The target was a TIR domain-containing protein from unclassified Bdellovibrionales, and the sequence shown may be a single domain of it.

Target sequence: MKSIYICHDKSDIFHANQIKNMFELENIVCENLNQADVYLFIFSDSANRSKKVLDELQKIVSLDKKFLTLKYTDKIPSDELSFYIGATQWMDMNKEQSMRDLLSKVLHQIR

Starting minibinder sequence: QNLFDMMSIERVKRIYKKVSREYRRARKKSRKKNGSYSLSIKRLRKILRVLRKVYREKKKAQQ

Computed backbone of the complex, before any changes:
Amino acid sequence: MKSIYICHDKSDIFHANQIKNMFELENIVCENLNQADVYLFIFSDSANRSKKVLDELQKIVSLDKKFLTLKYTDKIPSDELSFYIGATQWMDMNKEQSMRDLLSKVLHQIR
Amino acid sequence: QNLFDMMSIERVKRIYKKVSREYRRARKKSRKKNGSYSLSIKRLRKILRVLRKVYREKKKAQQ
């Protein structure tokens, strides 16, 4: 069974639930931090300031797993956040078709 | 394409200096850090490689 983990600040729960629901329709489950096949990070203004997100990202990066930053803000990541996500791939979530593109990209990675 | 690609050349340079400092501290084994970035030497080396590549590309685009 293929799985994802969505790292997000608590204020981004609406976006996180939208993504979870989309993947569940495709029989992709949301799994705990240590067990997922693909890791998604919701990057927002709130995430840019979140200590909890930083601590979680450190753990995720150490797993050396497939990782994608989902960009909901035009702001540049903080210096601290940049250490963890600066070198990662990202996707603009403010574009038409972004949810469909996300689904396709993740399905291609996990097949 | 990575998130460093979105940054100005000046910000890339600044982050490179900060990551380089963290890398040197990690190599010395005498490093004590509370609240600092907790990245492995391997990860820091990878980040520096990406930053150097991005910097070179931005510098070339200025010419």

All structures and binding outcomes described here were computed rather than measured.

In step 1, the starting design, which served as the reference, was altered by L39A/I47A in its second helix. Binder Leu39 had rested against target Phe83 and Tyr84, while binder Ile47 had only grazed Phe83. The predicted grip on the target loosened, and the variant could not be placed with confidence. Shortening both side chains probably removed hydrophobic cover from the target's aromatic rings, although the two swaps could not be judged separately.

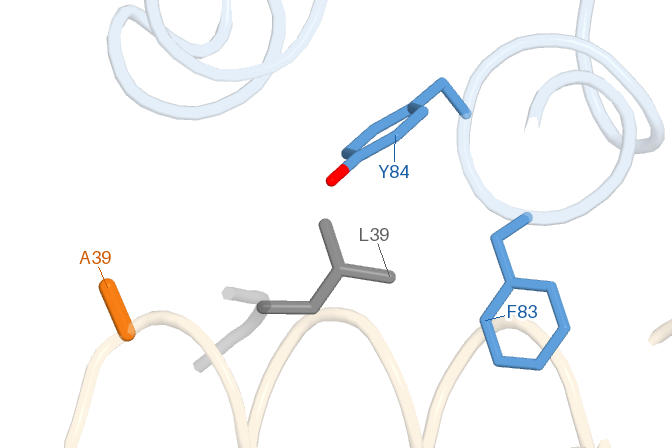
The L39A swap near target Phe83 and Tyr84, with the variant laid onto the earlier pose, the old side chain in gray, the new one in orange and target residues in blue. The close-ups each come from a single predicted structure, whose polar contacts are dashed; some don't hold up in repeat predictions, and the text doesn't count them.

Step 2 tested M6E/V50F. Met6, in the binder's N-terminal loop, had lain against target Lys71 and Trp90, and Val50, in the second helix, against target Ala87. Given these swaps, the binder was predicted to bind far worse, and no reliable pose emerged. A carboxylate may have been a poor substitute for methionine beside the tryptophan, the phenyl ring may have been too large beside the alanine, or both.

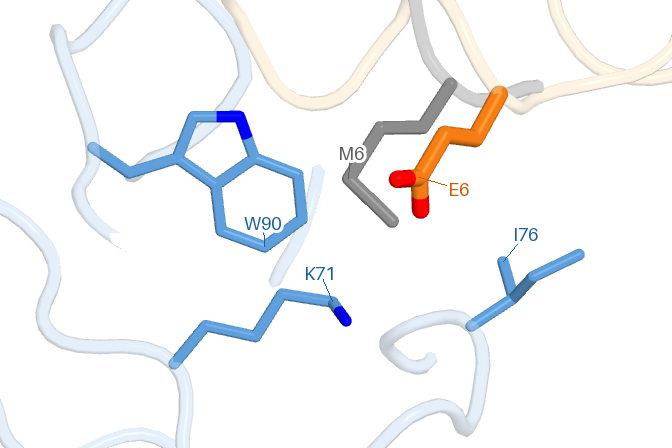
The M6E swap, shown with target Lys71, Ile76 and Trp90.

Step 3 introduced L3M/I47Q. Leu3, in the binder's loop, had contacted target Thr69, Lys71, Ile85, Gly86 and Trp90, and its backbone had hydrogen-bonded to those of Gly86 and Thr88. Binder Ile47 had sat at the edge of target Phe83. Where these swaps were made, computed affinity slipped and the binding geometry became uncertain. Methionine is hydrophobic but more flexible than leucine, and glutamine brought a polar amide near an aromatic ring, so either could have contributed.

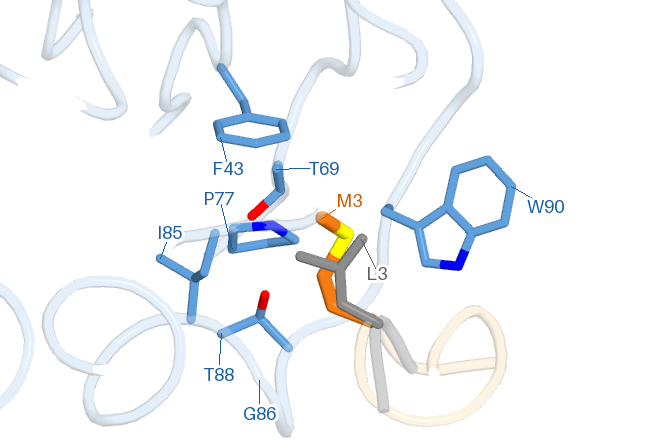
The L3M swap among target Phe43, Thr69, Pro77, Ile85, Gly86, Thr88 and Trp90.

Step 4 made the single swap Y37D in the second helix, where the binder's tyrosine had leaned on target Glu80 and Phe83. It was predicted to be a setback. Asp37 formed no lasting contact with the target. The binder also lost backbone hydrogen bonds from Asn2 to target Trp90 and from Leu3 to target Thr88, along with the packing of Lys18 on target Asp79. The likely cause was the exchange of a broad ring for a short, negative side chain near the acidic Glu80.

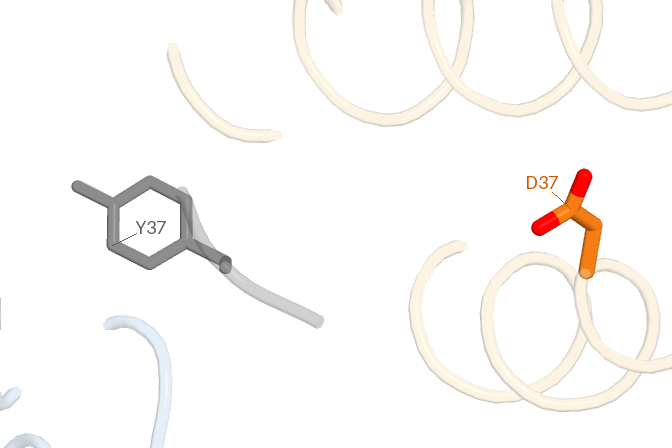
The Y37D swap, with the old binder laid onto the new pose and no target residue near enough to be drawn.

The mutant in step 5 was L3A/M7V, which shortened two residues in the binder's loop. Leu3 had reached across the target surface around Ile85, Gly86 and Trp90, and Met7 had touched target Ile76 and Pro77. Predicted binding was greatly diminished, and the model found no dependable placement. The loop probably needed long side chains to reach these largely nonpolar surfaces.

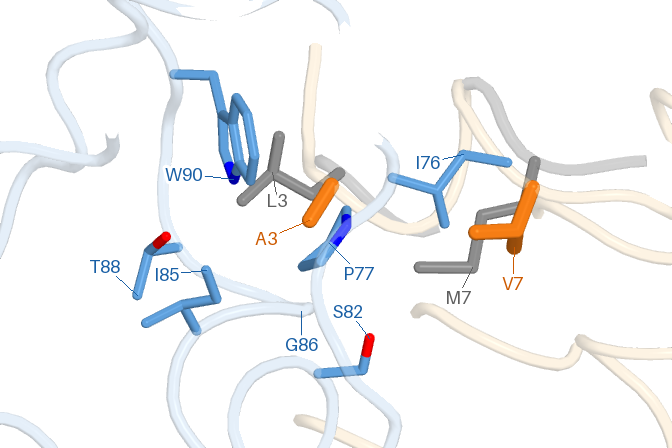
The L3A/M7V swaps, shown with target Ile76, Pro77, Ser82, Ile85, Gly86, Thr88 and Trp90.

In step 6, the binder was altered by V19L in the first helix, where the valine had contacted target Phe83. Its modelled grip stayed about as it was, and the starting design remained the reference. Leu19 still met Phe83, and binder Ile15 now did too, so added bulk at position 19 seemed tolerated but unrewarded. The Asn2, Leu3 and Lys18 contacts lost in step 4 disappeared here as well, which suggested that they had not been the main cause of that decline.

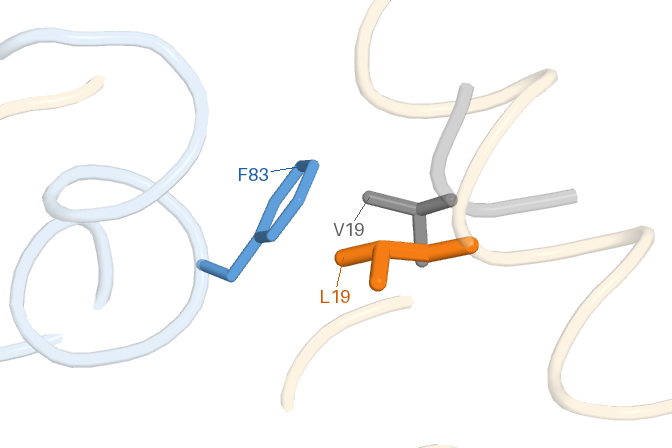
The V19L swap beside target Phe83.

Step 7 examined V50F alone, at the binder position that had touched target Ala87. With this swap, the binder was expected to bind far worse, and it could not be docked convincingly. V50F was therefore sufficient for a loss like that in step 2, leaving the effect of M6E unknown. The space beside Ala87 probably could not accommodate an aromatic ring.

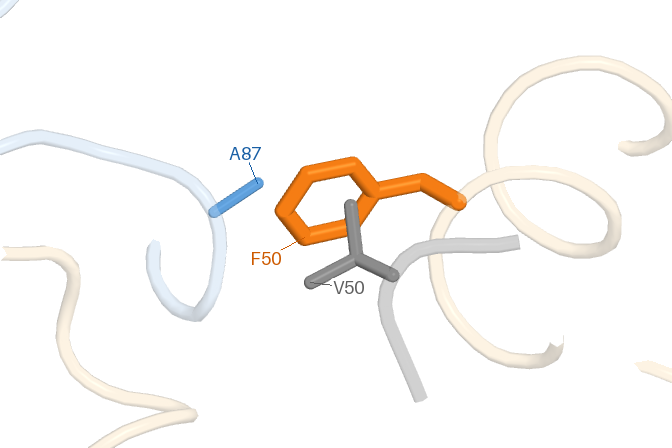
The V50F swap beside target Ala87.

Step 8 returned to binder Val19, which had packed against target Phe83, with V19G. Where this swap was made, predicted affinity climbed, and the variant became the reference. Gly19 scarcely reached Phe83, and the binder shifted on the target. Binder Phe4 gained a contact with Phe83, Asn2 met target Gly86, and Arg11 formed a hydrogen bond to target Ser82. Binder Leu3 left target Thr69 and Lys71, and Asn2 lost its hydrogen bond to target Trp90. Glycine usually destabilizes a helix, but removing the side chain may have let the binder settle around Phe83 in a way that neither valine nor leucine allowed.

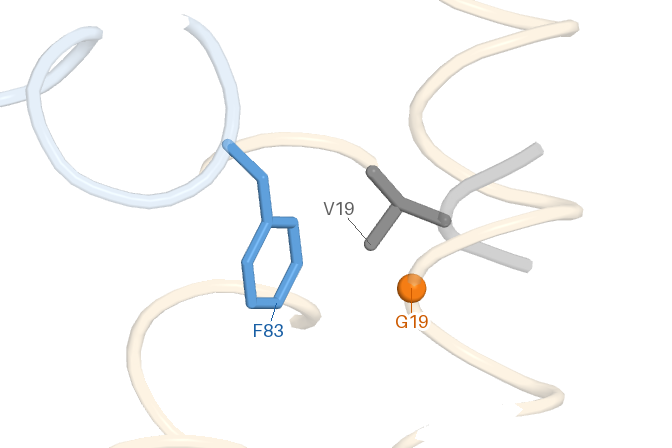
The V19G swap beside target Phe83.

Step 9 applied F4M/L39A to the new reference. In the shifted pose, Phe4 of the binder's loop had spanned target Ser82, Phe83, Gly86 and Ala87, whereas binder Leu39 had only brushed target Ser62. The pair was a predicted setback. Met4 retained packing only with Gly86, Ala39 remained marginal, and binder Asn2 lost its contact with Gly86. The contact changes pointed toward position 4, where a flexible chain apparently covered less surface than the flat ring, although that swap was not tested alone.

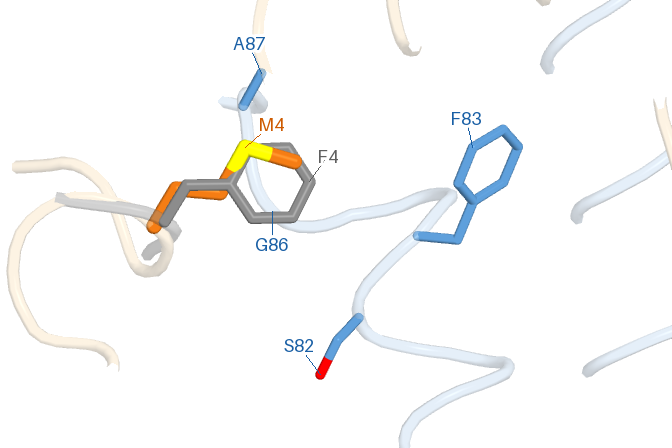
The F4M swap, shown with target Ser82, Phe83, Gly86 and Ala87.

Step 10 used mutant F4K/L39K, placing lysines where binder Phe4 had covered the same target patch and binder Leu39 had skimmed target Ser62. Computed binding was sharply diminished. Lys4 was left with only a backbone hydrogen bond to target Gly86, Lys39 hardly met Ser62, and binder Asn2 again withdrew from Gly86. A charged side chain seemed even less suited than methionine to this uncharged patch, though the second lysine may have shared the blame.

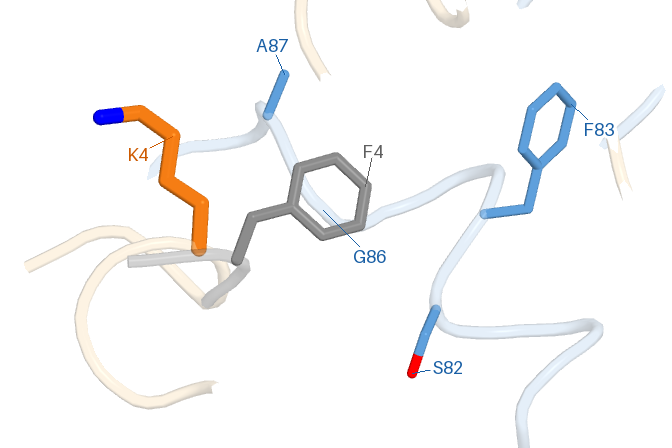
The F4K swap, shown with target Ser82, Phe83, Gly86 and Ala87.

In step 11, the binder was altered by F4T/I47R. Both Phe4 and Ile47 had packed against target Phe83 in the reference, one from the loop and the other from the second helix. The predicted grip loosened greatly, and no trustworthy pose was obtained. A small polar residue and a long charged one probably left the target's ring without much of its hydrophobic enclosure.

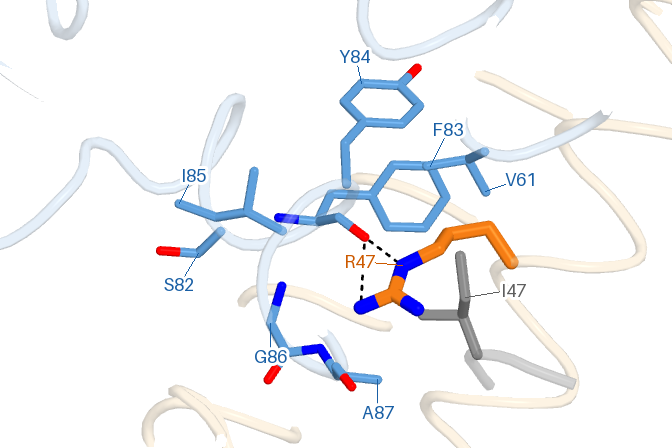
The I47R swap, shown with target Val61 and the stretch from Ser82 to Ala87.

Step 12 tested L3S/F4V in the loop. Binder Leu3 had contacted target Pro77, Gly86 and Trp90, with a backbone hydrogen bond to Gly86, and binder Phe4 had covered the adjoining patch around target Phe83. Given these swaps, the binder was predicted to bind far worse, and its position could not be resolved. Serine and valine can make the same backbone bonds as the residues they replaced, so the loop probably depended on side-chain packing to hold it in place.

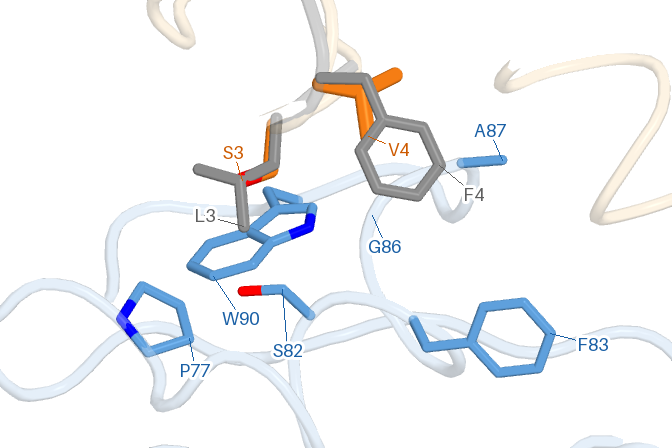
The L3S/F4V swaps, shown with target Pro77, Ser82, Phe83, Gly86, Ala87 and Trp90.

Step 13 introduced I47E/L51G at binder positions one turn apart in the second helix, both of which had pressed on target Phe83. Where these swaps were made, modelled affinity fell steeply, and no well-defined complex was predicted. Glutamate put a charge beside the ring, while glycine removed a hydrophobic contact and may have weakened the helix. Taken with step 8, this suggested that trimming side chains around Phe83 was not helpful in general.

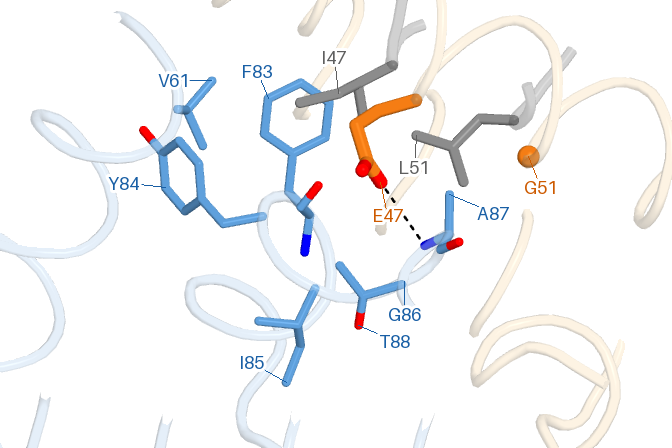
The I47E/L51G swaps, shown with target Val61 and the stretch from Phe83 to Thr88.

Step 14 combined K33S/R43Q. Binder Lys33, in the first helix, had made no persistent target contact, while Arg43, in the second, had touched target Val61 and formed a salt bridge with target Asp64. The pair was a predicted improvement and was carried into the reference. Ser33 also stayed clear of the target, and Gln43 lay against Val61, Ser62 and Asp64. The shorter, neutral side chain may have fitted this edge well enough to offset the lost salt bridge, but an indirect effect of K33S could not be excluded.

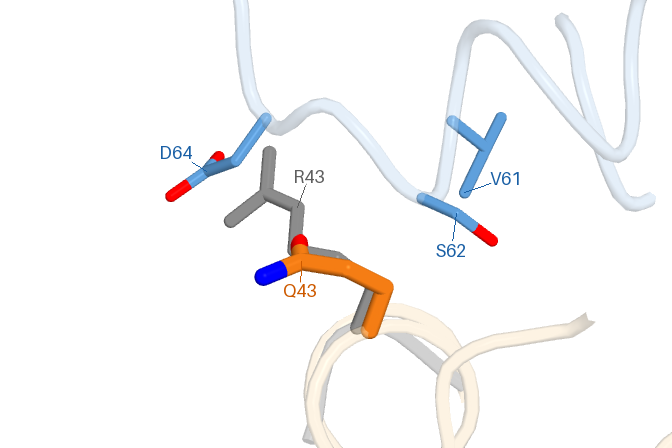
The R43Q swap, shown with target Val61, Ser62 and Asp64.

The mutant in step 15 was M7Y/S40F. Met7, in the binder's loop, had by then only grazed target Ser82. Ser40, in the second helix, had contacted target Ser62 and shared a backbone hydrogen bond with it. Predicted binding was enhanced, and this variant became the reference. Tyr7 packed against target Ile76 and Ser82 and hydrogen-bonded to Ser82, while Phe40 spread over target Gln58, Val61 and Ser62. Binder Asn2 and Phe4 gave up packing and a backbone hydrogen bond, respectively, at target Gly86, and binder Arg11 lost its hydrogen bond to Ser82. The rings likely repaid these losses by covering underused surface on either side of the site, though their separate shares were unknown.

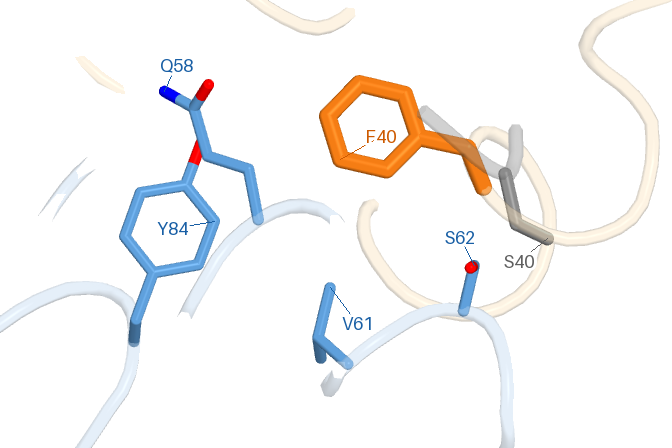
The S40F swap, shown with target Gln58, Val61, Ser62 and Tyr84.

In step 16, the binder was altered by F4R/I15F. Its Phe4 had rested on target Ser82, Phe83 and Gly86, and Ile15, in the first helix, on target Asp79 and Phe83. The computed grip loosened greatly. The binder adopted a different pose, in which Arg4 had no stable target contact and Phe15 met target Val61, Phe83 and Ala87. Loss of the ring at position 4, crowding at position 15, or both could have displaced it.

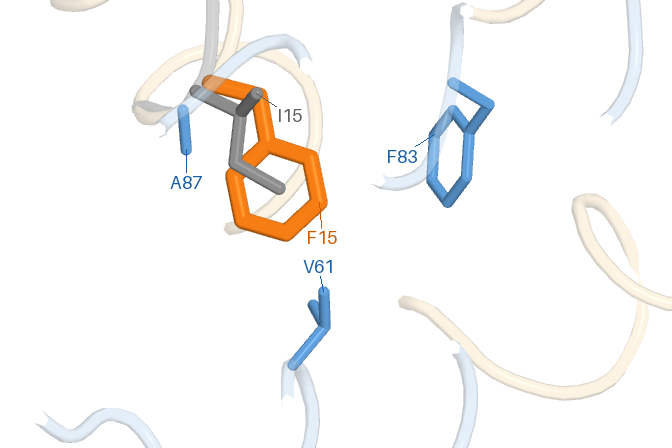
The I15F swap, with the old binder laid onto the new pose and target Val61, Phe83 and Ala87 drawn.

The best design overall was the reference from step 15, which carried M7Y/V19G/K33S/S40F/R43Q. It was predicted to bind far better than the starting design, and its interface was modelled with confidence.

Final minibinder sequence: QNLFDMYSIERVKRIYKKGSREYRRARKKSRKSNGSYSLFIKQLRKILRVLRKVYREKKKAQQ

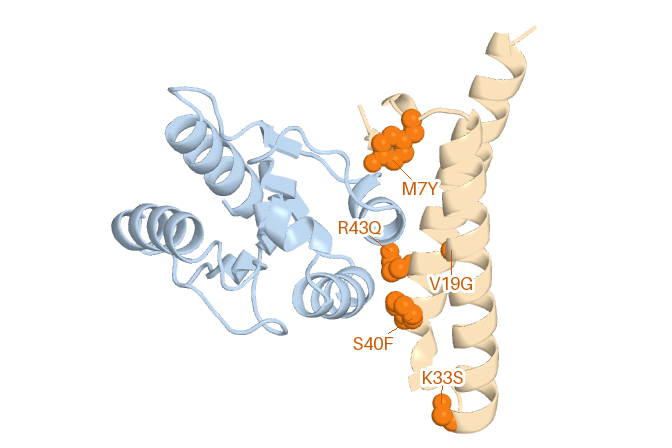
The whole final complex, with the target in pale blue, the binder in pale orange and side chains that differ from the start as orange spheres.

The predictions favored a binder that enclosed target Phe83 in hydrophobic side chains, supplied by Phe4, Ile15, Leu44, Ile47, Leu48 and Leu51, with Leu44 also reaching target Tyr84. They favored leucine at binder position 3, against target Ile85 and Gly86 and backbone-bonded to the latter, followed by an aromatic ring at position 4. Glycine was preferred at position 19, apparently to leave room near Phe83.

At the edges, the favored combination was a tyrosine at binder position 7 for target Ile76 and Ser82, a phenylalanine at 40 for target Gln58, Val61 and Ser62, and a neutral glutamine at 43 beside Val61 and Asp64. Positive side chains met the target's acidic rim, although these positions were never varied: binder Arg11, Arg14 and Lys18 paired with Asp79, Lys18 also with Glu80, and Lys46 with Asp64.

The predictions disfavored a bulky ring at binder position 50 and, in the starting pose, aspartate in place of Tyr37. On the evidence of paired swaps, they also disfavored smaller, more flexible, polar or charged replacements for binder Leu3, Phe4, Ile47 and Leu51.